Designing a nanobody against a clan AA aspartic protease

The surface this nanobody covers is a patchwork of a short, acidic helix, the loop that follows it and some neighboring strands, with aromatic and aliphatic side chains scattered among the polar ones. It belongs to a clan AA aspartic protease from Eubacteriales, of which the sequence here may be a single domain. Every structure and outcome below is a computed prediction, and none comes from an assay.

The target sequence: MRIEHRDGLLFTSIKITYKGNSKIINDVVIDTGAATSIIAYDAVEDMGIHVEAGDRIMEYCSADGKKYNGFIKKLNEIKIGSQSINDIEIDFGTIDNSGQIKASIGLDILTKVGAVIDLKNFDFIVN

The starting nanobody: QVQLQESGGGLVQAGGSLRLSCAASGNIKSPYYMGWYRQAPGKEREFVAAISRSGYTTYADSVKGRFTISRDNAKNTVYLQMNSLKPEDTAVYYCASILYTYWGQGTQVTVSS

Computed backbone of the complex, before any changes:
Amino acid sequence: MRIEHRDGLLFTSIKITYKGNSKIINDVVIDTGAATSIIAYDAVEDMGIHVEAGDRIMEYCSADGKKYNGFIKKLNEIKIGSQSINDIEIDFGTIDNSGQIKASIGLDILTKVGAVIDLKNFDFIVN
Amino acid sequence: QVQLQESGGGLVQAGGSLRLSCAASGNIKSPYYMGWYRQAPGKEREFVAAISRSGYTTYADSVKGRFTISRDNAKNTVYLQMNSLKPEDTAVYYCASILYTYWGQGTQVTVSS
Repeated sequence: MRIEHRDGLLFTSIKITYKGNSKIINDVVIDTGAATSIIAYDAVEDMGIHVEAGDRIMEYCSADGKKYNGFIKKLNEIKIGSQSINDIEIDFGTIDNSGQIKASIGLDILTKVGAVIDLKNFDFIVN
Repeated sequence: QVQLQESGGGLVQAGGSLRLSCAASGNIKSPYYMGWYRQAPGKEREFVAAISRSGYTTYADSVKGRFTISRDNAKNTVYLQMNSLKPEDTAVYYCASILYTYWGQGTQVTVSS
């Protein structure tokens, strides 16, 4: 699976499924320095992922040192290359104000799919 | 950093209407979610309505069909149109931004029977 190296970051794509709707999300940062993964609000609103009255809310600290709240949804599936994770809880929130980053995939997912990052060939390999 | 200022509260008879406004200011540009909560005396603060930057709305069941949330992204302002008011709607109404990261001071709404 291909990695795009731009702006000092490593970008890839994922596919998510929620309540029978699937979407490919581009501009996904691979972030080995993050413990948890997060998807941007604006990346998913068109597929029906919105905050709702009963949703669990969590606070996170962004790279600018400010604290923000996000909401949690359980996705039916997240697909990264040939690997899929079913019934996974993912945080949805604000990642950056420019909208250039649509998601950040952290160690919670990278370790689960056994990710290998090949910086010589810019390949993202999941087994 | 972010300040929220509510206005438009007051006293109204049952069946009447009020329109609340909340202007956001500070170093935040067009928060993705803005919304309203309310707290009646002796009760916990409860969700009323939220609106996304693109205009998607979510309502508590108790206000669906009577309340309408809207926003003006250029002014960083959110509105709550409250129709068919009931005494049970009596509360302090709070504006909230970025999923309750920032709160306003509250505006009193009193609905008399």

Residues are numbered sequentially along each chain, without an antibody numbering scheme. In the starting model, CDR1 lies against the target's helix around Y41 and E45, CDR2 spans E45 and the loop at H50 and V51, and CDR3 reaches the strand around N69. Each mutant is built on the current lead, the best design up to that point, and compared with it. At first, that is the starting nanobody.

The first mutant combines Y56->S in CDR2 with L99->T in CDR3. Y56 rests against the target's H50, while L99 nestles among its Y41, V51, I57, N69, G70 and F71 and makes a backbone hydrogen bond to N69. The pair is expected to hurt, and the mutant cannot be placed reliably on the target. Both substitutions swap greasy surface for a smaller, polar side chain, so either could be responsible.

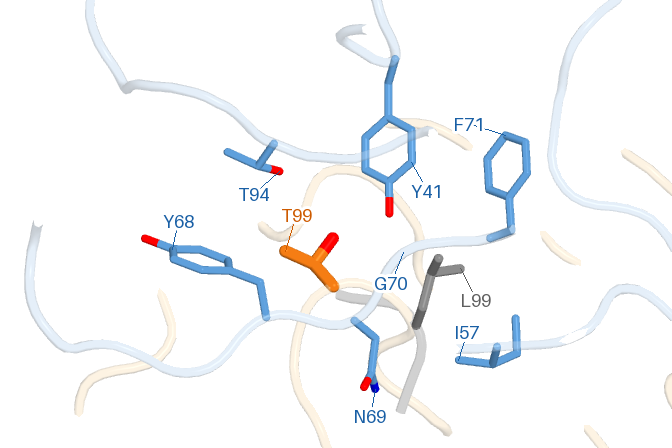
L99->T, with the old side chain in gray, the new one in orange and target residues, including Y41, I57, N69 and F71, in blue. In every panel, a dashed line is a polar contact in that particular model; the discussion ignores those that don't recur across predictions.

Another pairing is Y33->L with Y56->H. In CDR1, Y33 touches the target's Y41, V51 and F71 and hydrogen-bonds to the backbone of V51, and Y56 is again the partner of H50. This is a poorer predicted binder, with no dependable binding geometry. Leucine has neither the ring nor the hydroxyl of Y33, a plausible cost, though this mutant alone cannot separate the substitutions.

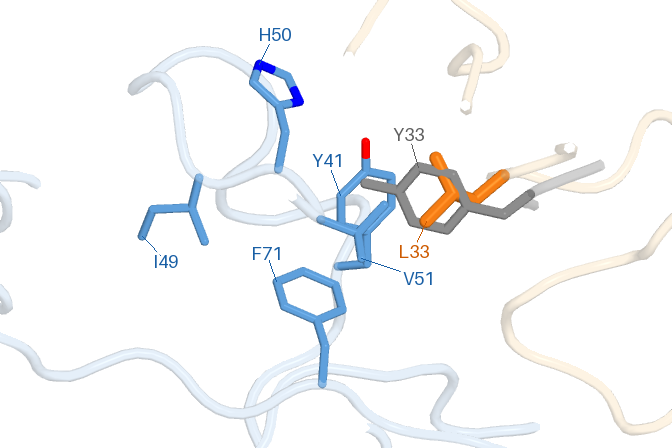
Y33->L beside the target's Y41, H50, V51 and F71.

Y33->F comes with S54->I. The tyrosine is the one bonded to the target's V51 backbone, and S54, in CDR2, hydrogen-bonds to the target's E45. Together they are expected to hurt, leaving the position of the nanobody uncertain. Each removes a hydroxyl that had a partner across the interface, and either loss might matter.

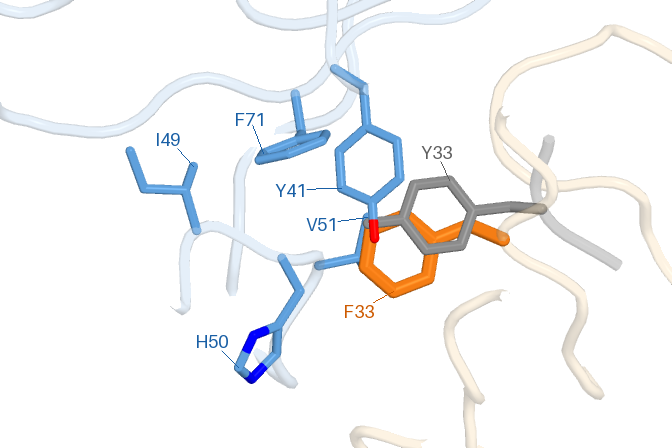
Y33->F with the target's Y41, V51 and F71 nearby.

The next mutant carries Y56->L and Y100->R, replacing the tyrosines that lean on the target's H50 and I57, respectively. It is a poorer predicted binder than the current lead, and no convincing complex emerges. Leucine lacks a flat face to offer H50, and arginine brings a charge toward a hydrophobic neighbor, but their effects cannot be told apart.

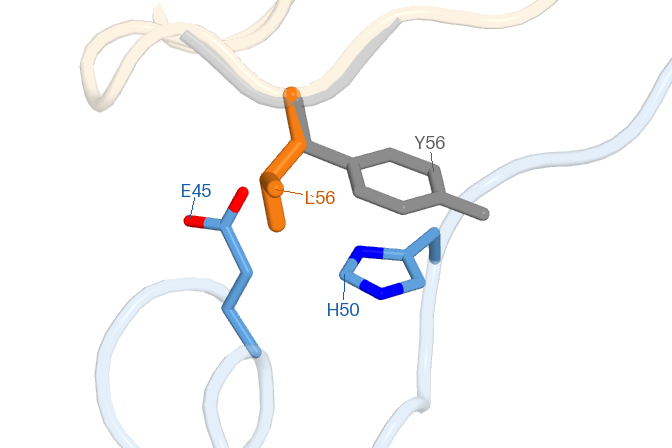
Y56->L near the target's E45 and H50, with the mutant laid onto the earlier design's pose.

Y32->K and I98->M alter CDR1 and CDR3 at once. Y32 lies along the target's Y41, D42 and E45, with a hydrogen bond to E45, and I98 contacts the target's Y68. The combination is expected to hurt, and its placement is unresolved. Lysine might seem a natural match for an acidic helix, but any attraction it offers is not enough in this pairing.

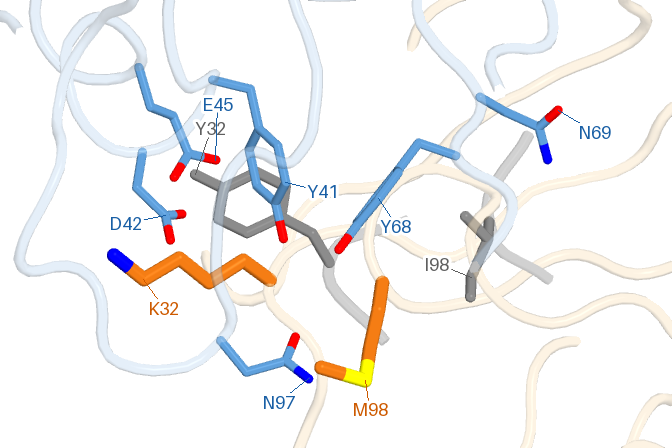
Y32->K and I98->M, with target residues including Y41, D42, E45 and Y68.

Y33->F is then tried by itself, removing only the hydroxyl from the ring that sits among the target's Y41, V51 and F71. The result is a poorer predicted binder, again without a trustworthy pose. This suggests that the hydrogen bond to the V51 backbone matters, since a ring alone does not suffice. It also means the earlier pairing says little about S54->I.

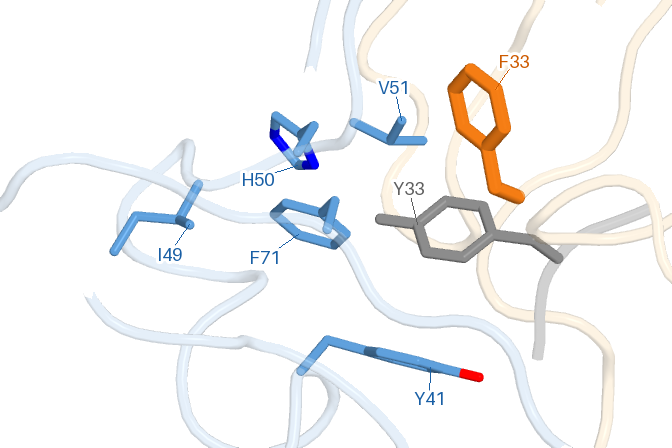
Y33->F on its own, facing the target's Y41, V51 and F71.

In CDR3, T101->S trims a methyl group from a residue that hydrogen-bonds to the backbone of the target's N69. Predicted binding is about the same, and the current lead stays. Serine still bonds to N69, and the loop's contacts shuffle: L99 gains a backbone-to-backbone bond with N69 but leaves V51 and F71, while Y100 moves from the target's I57 to Y68. The methyl seems dispensable, or the gains and losses roughly cancel.

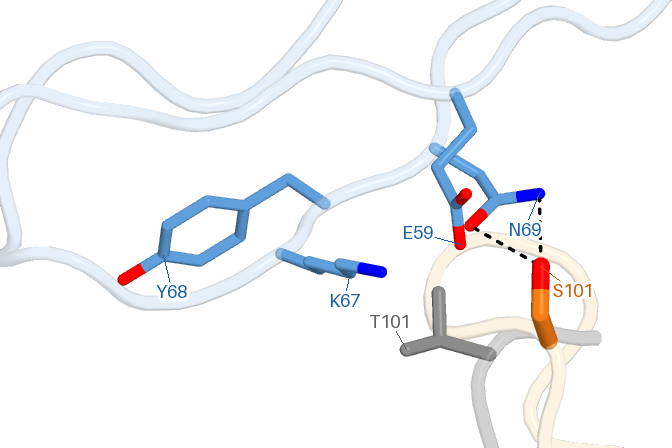
T101->S near the target's K67, Y68 and N69.

S54->Y puts a large aromatic residue where serine hydrogen-bonds to the target's E45. It is expected to hurt, and the model cannot settle on how the proteins meet. Tyrosine has a hydroxyl too, but at the far end of a rigid ring, which may be hard to accommodate beside the helix.

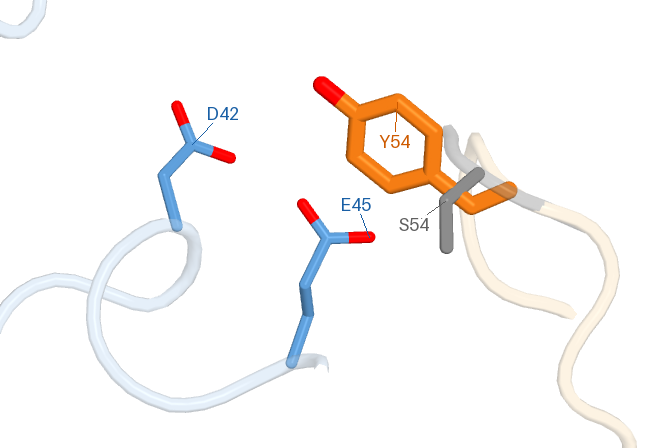
S54->Y next to the target's D42 and E45.

Y56->H now appears alone, changing the ring that rests on the target's H50. It makes no appreciable difference to predicted binding and is not carried forward. Histidine keeps the H50 contact, so a smaller ring apparently serves. In hindsight, Y33->L is the likelier source of trouble in the mutant that combined them.

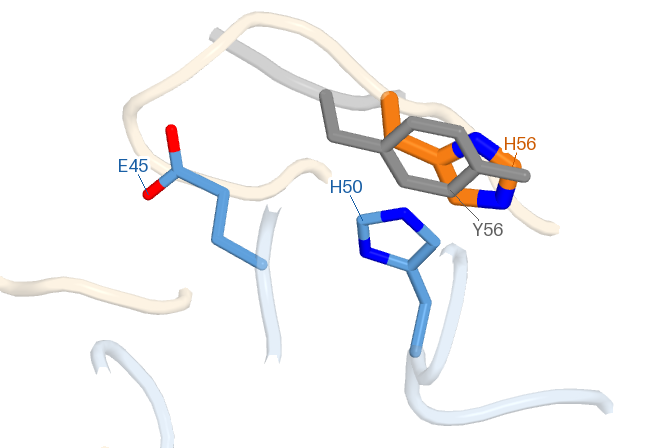
Y56->H alongside the target's E45 and H50.

Y56->G removes that side chain, and its contact with the target's H50, altogether. This mutant is a poorer predicted binder, with no well-defined docking position. Taken with the histidine result, it suggests that position 56 needs some surface against H50, although glycine could also be loosening the CDR2 backbone.

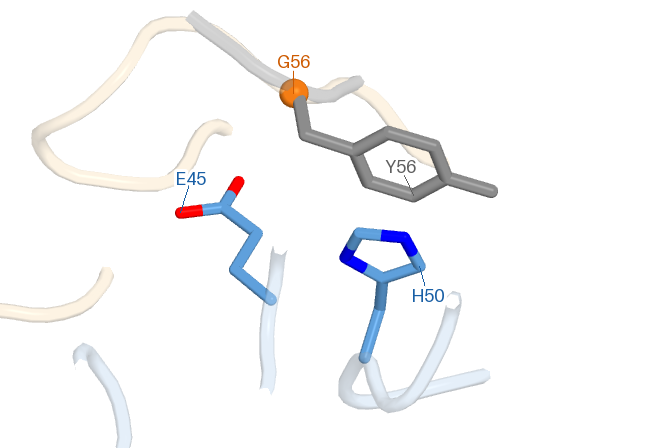
Y56->G by the target's E45 and H50, with the mutant laid onto the earlier design's pose.

S54->K exchanges the serine bonded to the target's E45 for a long, positively charged residue. The substitution is expected to help, and this mutant becomes the current lead. K54 lies against E45, though no hydrogen bond or salt bridge is seen. A flexible chain may fit where tyrosine's ring does not, and its charge probably suits the acidic helix in a general way.

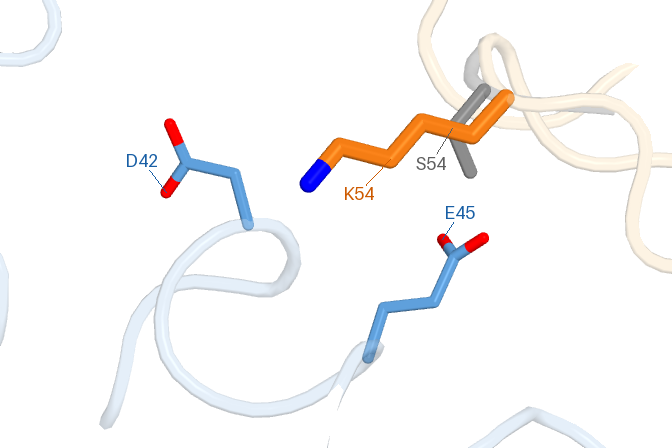
S54->K beside the target's D42 and E45.

With K54 in place, Y32->D replaces the CDR1 tyrosine that runs along the target's Y41, D42 and E45 and bonds to E45. The mutant is a far better predicted binder and takes over as the current lead. D32 still touches Y41, and now hydrogen-bonds to both Y41 and the target's T94. Elsewhere, the binder's F47 meets the target's E52, its A50 meets V51, and its R53 makes a backbone hydrogen bond to Y41. K54 loses touch with E45, and Y100 gives up a backbone bond to N69.

An acid near an acidic helix looks unpromising, but this one finds neutral partners that can donate hydrogen bonds. The short side chain probably also lets the nanobody seat itself differently, which would account for the distant changes.

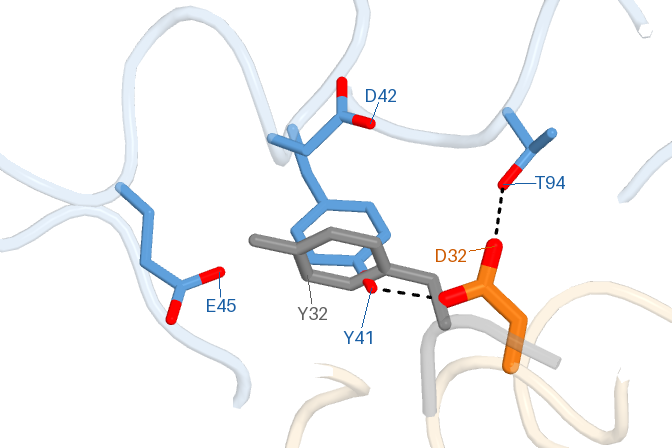
Y32->D among the target's Y41, D42, E45 and T94.

Y33->Q revisits the tyrosine that touches the target's Y41, V51 and F71 and bonds to the V51 backbone. It is expected to hurt badly. Glutamine keeps the V51 bond, adds one to Y41 and contacts H50, while T101 picks up the target's K67 backbone and Y68. However, the F71 contact goes, D32 loses its bonds to Y41 and T94, and the binder's A50 parts from V51. Phenylalanine offers the ring without the bond and glutamine the bond without the ring, so this site appears to need both.

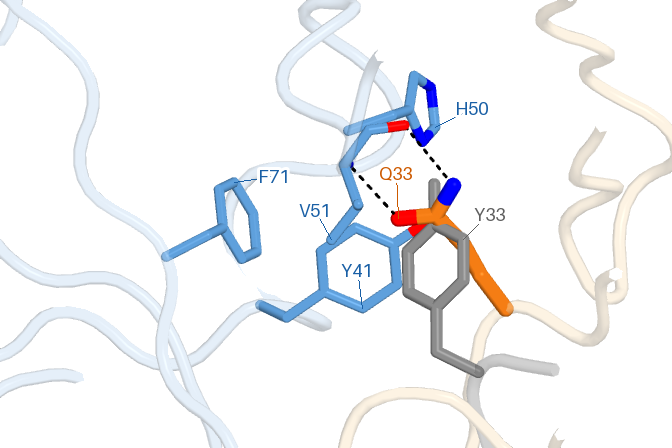
Y33->Q with the target's Y41, H50, V51 and F71.

K29->S and T101->G arrive together. In the current lead, K29 in CDR1 touches the target's N97, and T101 hydrogen-bonds to its N69. This is a better predicted binder, and it becomes the current lead with both substitutions. S29 has no lasting contact with the target, and G101 only grazes K67 and N69. Y33 also loses F71, and I98 loses a contact with the target's I57. These losses do not explain the gain, and neither substitution can be credited separately.

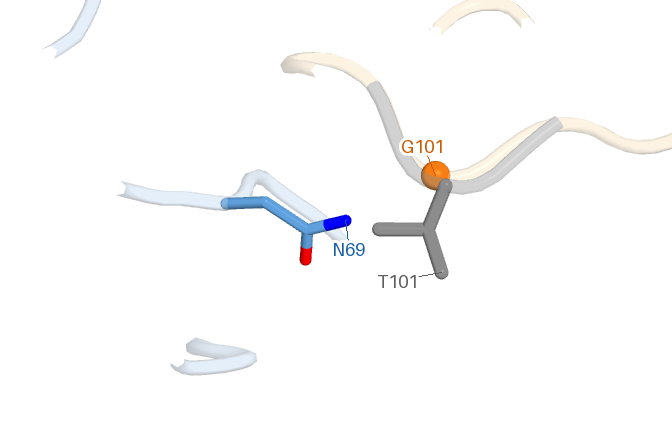
T101->G near the target's N69.

A50->I enlarges a small CDR2 side chain that sits against the target's V51. The mutant is a much poorer predicted binder. Isoleucine still touches V51, but Y33 trades its bond to the V51 backbone for one to E45, F47 leaves the target's E52, and R53 loses its backbone bond to Y41. The extra bulk seems to push neighboring residues off their partners.

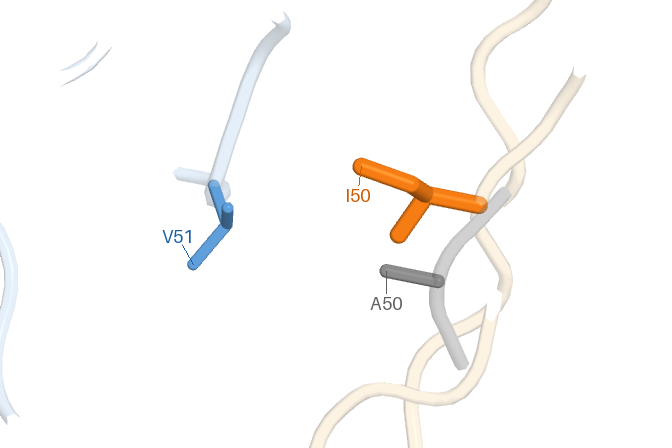
A50->I against the target's V51.

T58->A changes a CDR2 residue that contacts the target's H50 and E52 and hydrogen-bonds to the V51 backbone. It is expected to hurt considerably. Alanine retains only the E52 contact, and the backbone bond from R53 to Y41 disappears as well. Threonine's hydroxyl likely helps Y33 hold the target's loop, and alanine has no polar group to do that.

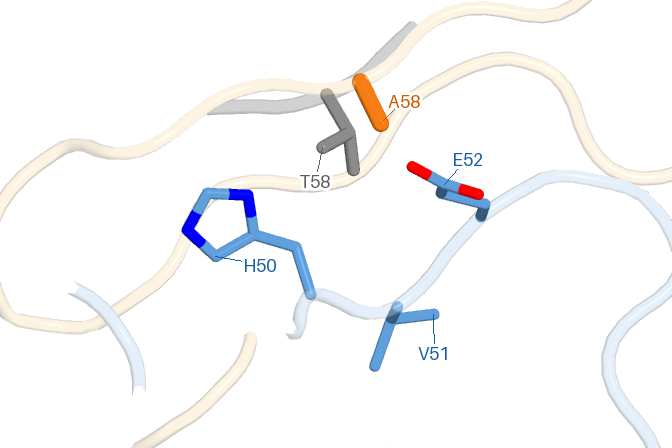
T58->A by the target's H50, V51 and E52.

A50->N is combined with Y56->D. The binder's A50 touches the target's V51, and Y56 now rests on both E45 and H50. The pair makes a far poorer predicted binder, for which no reliable arrangement is found. Asparagine adds polar bulk beside a valine, and aspartate replaces a ring with a negative charge near E45, so either or both could be to blame.

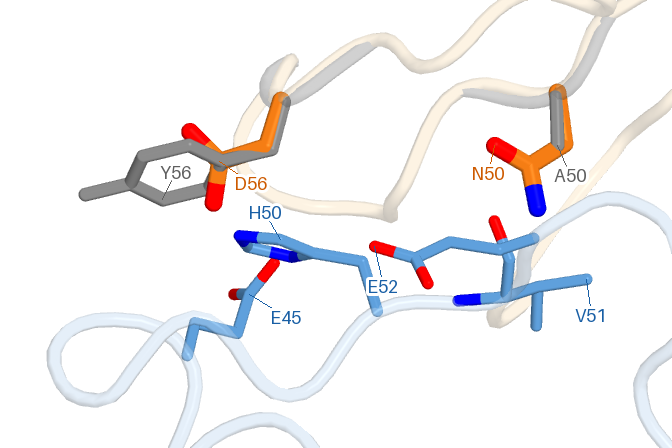
A50->N and Y56->D near the target's E45, H50, V51 and E52, with the mutant laid onto the earlier design's pose.

The best design overall carries K29->S, Y32->D, S54->K and T101->G. It is a far better predicted binder than the starting nanobody, and its interface is modeled with confidence.

Its sequence: QVQLQESGGGLVQAGGSLRLSCAASGNISSPDYMGWYRQAPGKEREFVAAISRKGYTTYADSVKGRFTISRDNAKNTVYLQMNSLKPEDTAVYYCASILYGYWGQGTQVTVSS

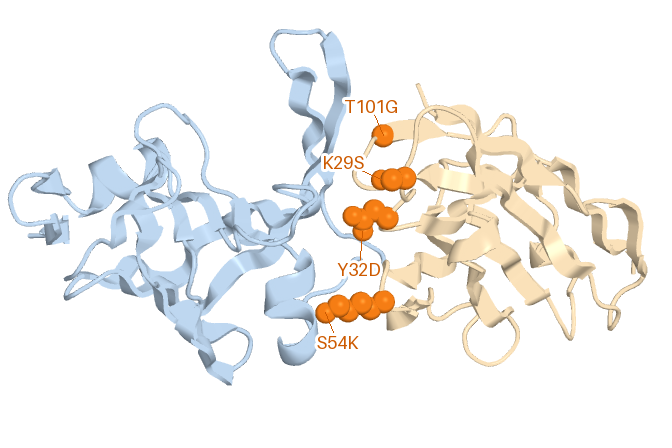
The whole final complex, with the target in pale blue, the binder in pale orange and the side chains that differ from the start as orange spheres.

On this target, the predictions favor a binder that holds Y41 and the loop around V51 together. That means a short hydrogen-bond acceptor, aspartate, at binder position 32 to reach Y41 and T94, with tyrosine at 33 and threonine at 58 to bond to the V51 backbone. Position 50 does best staying small, and 56 does well with a ring, tyrosine or histidine, against the target's H50. Along the helix, the binder's S52 hydrogen-bonds to E45, R53 forms a salt bridge with D42, and a flexible lysine is favored at 54. In CDR3, I98 and L99 provide hydrophobic contact with the target's V51, Y41 and F71 and backbone bonds to N69, although neither was varied alone. Small residues are acceptable at 29 and 101.

The changes to avoid, by these predictions, are stripping the ring or hydroxyl from 33, taking the hydroxyl from 58, adding bulk at 50, putting tyrosine at 54 and leaving 56 without a side chain.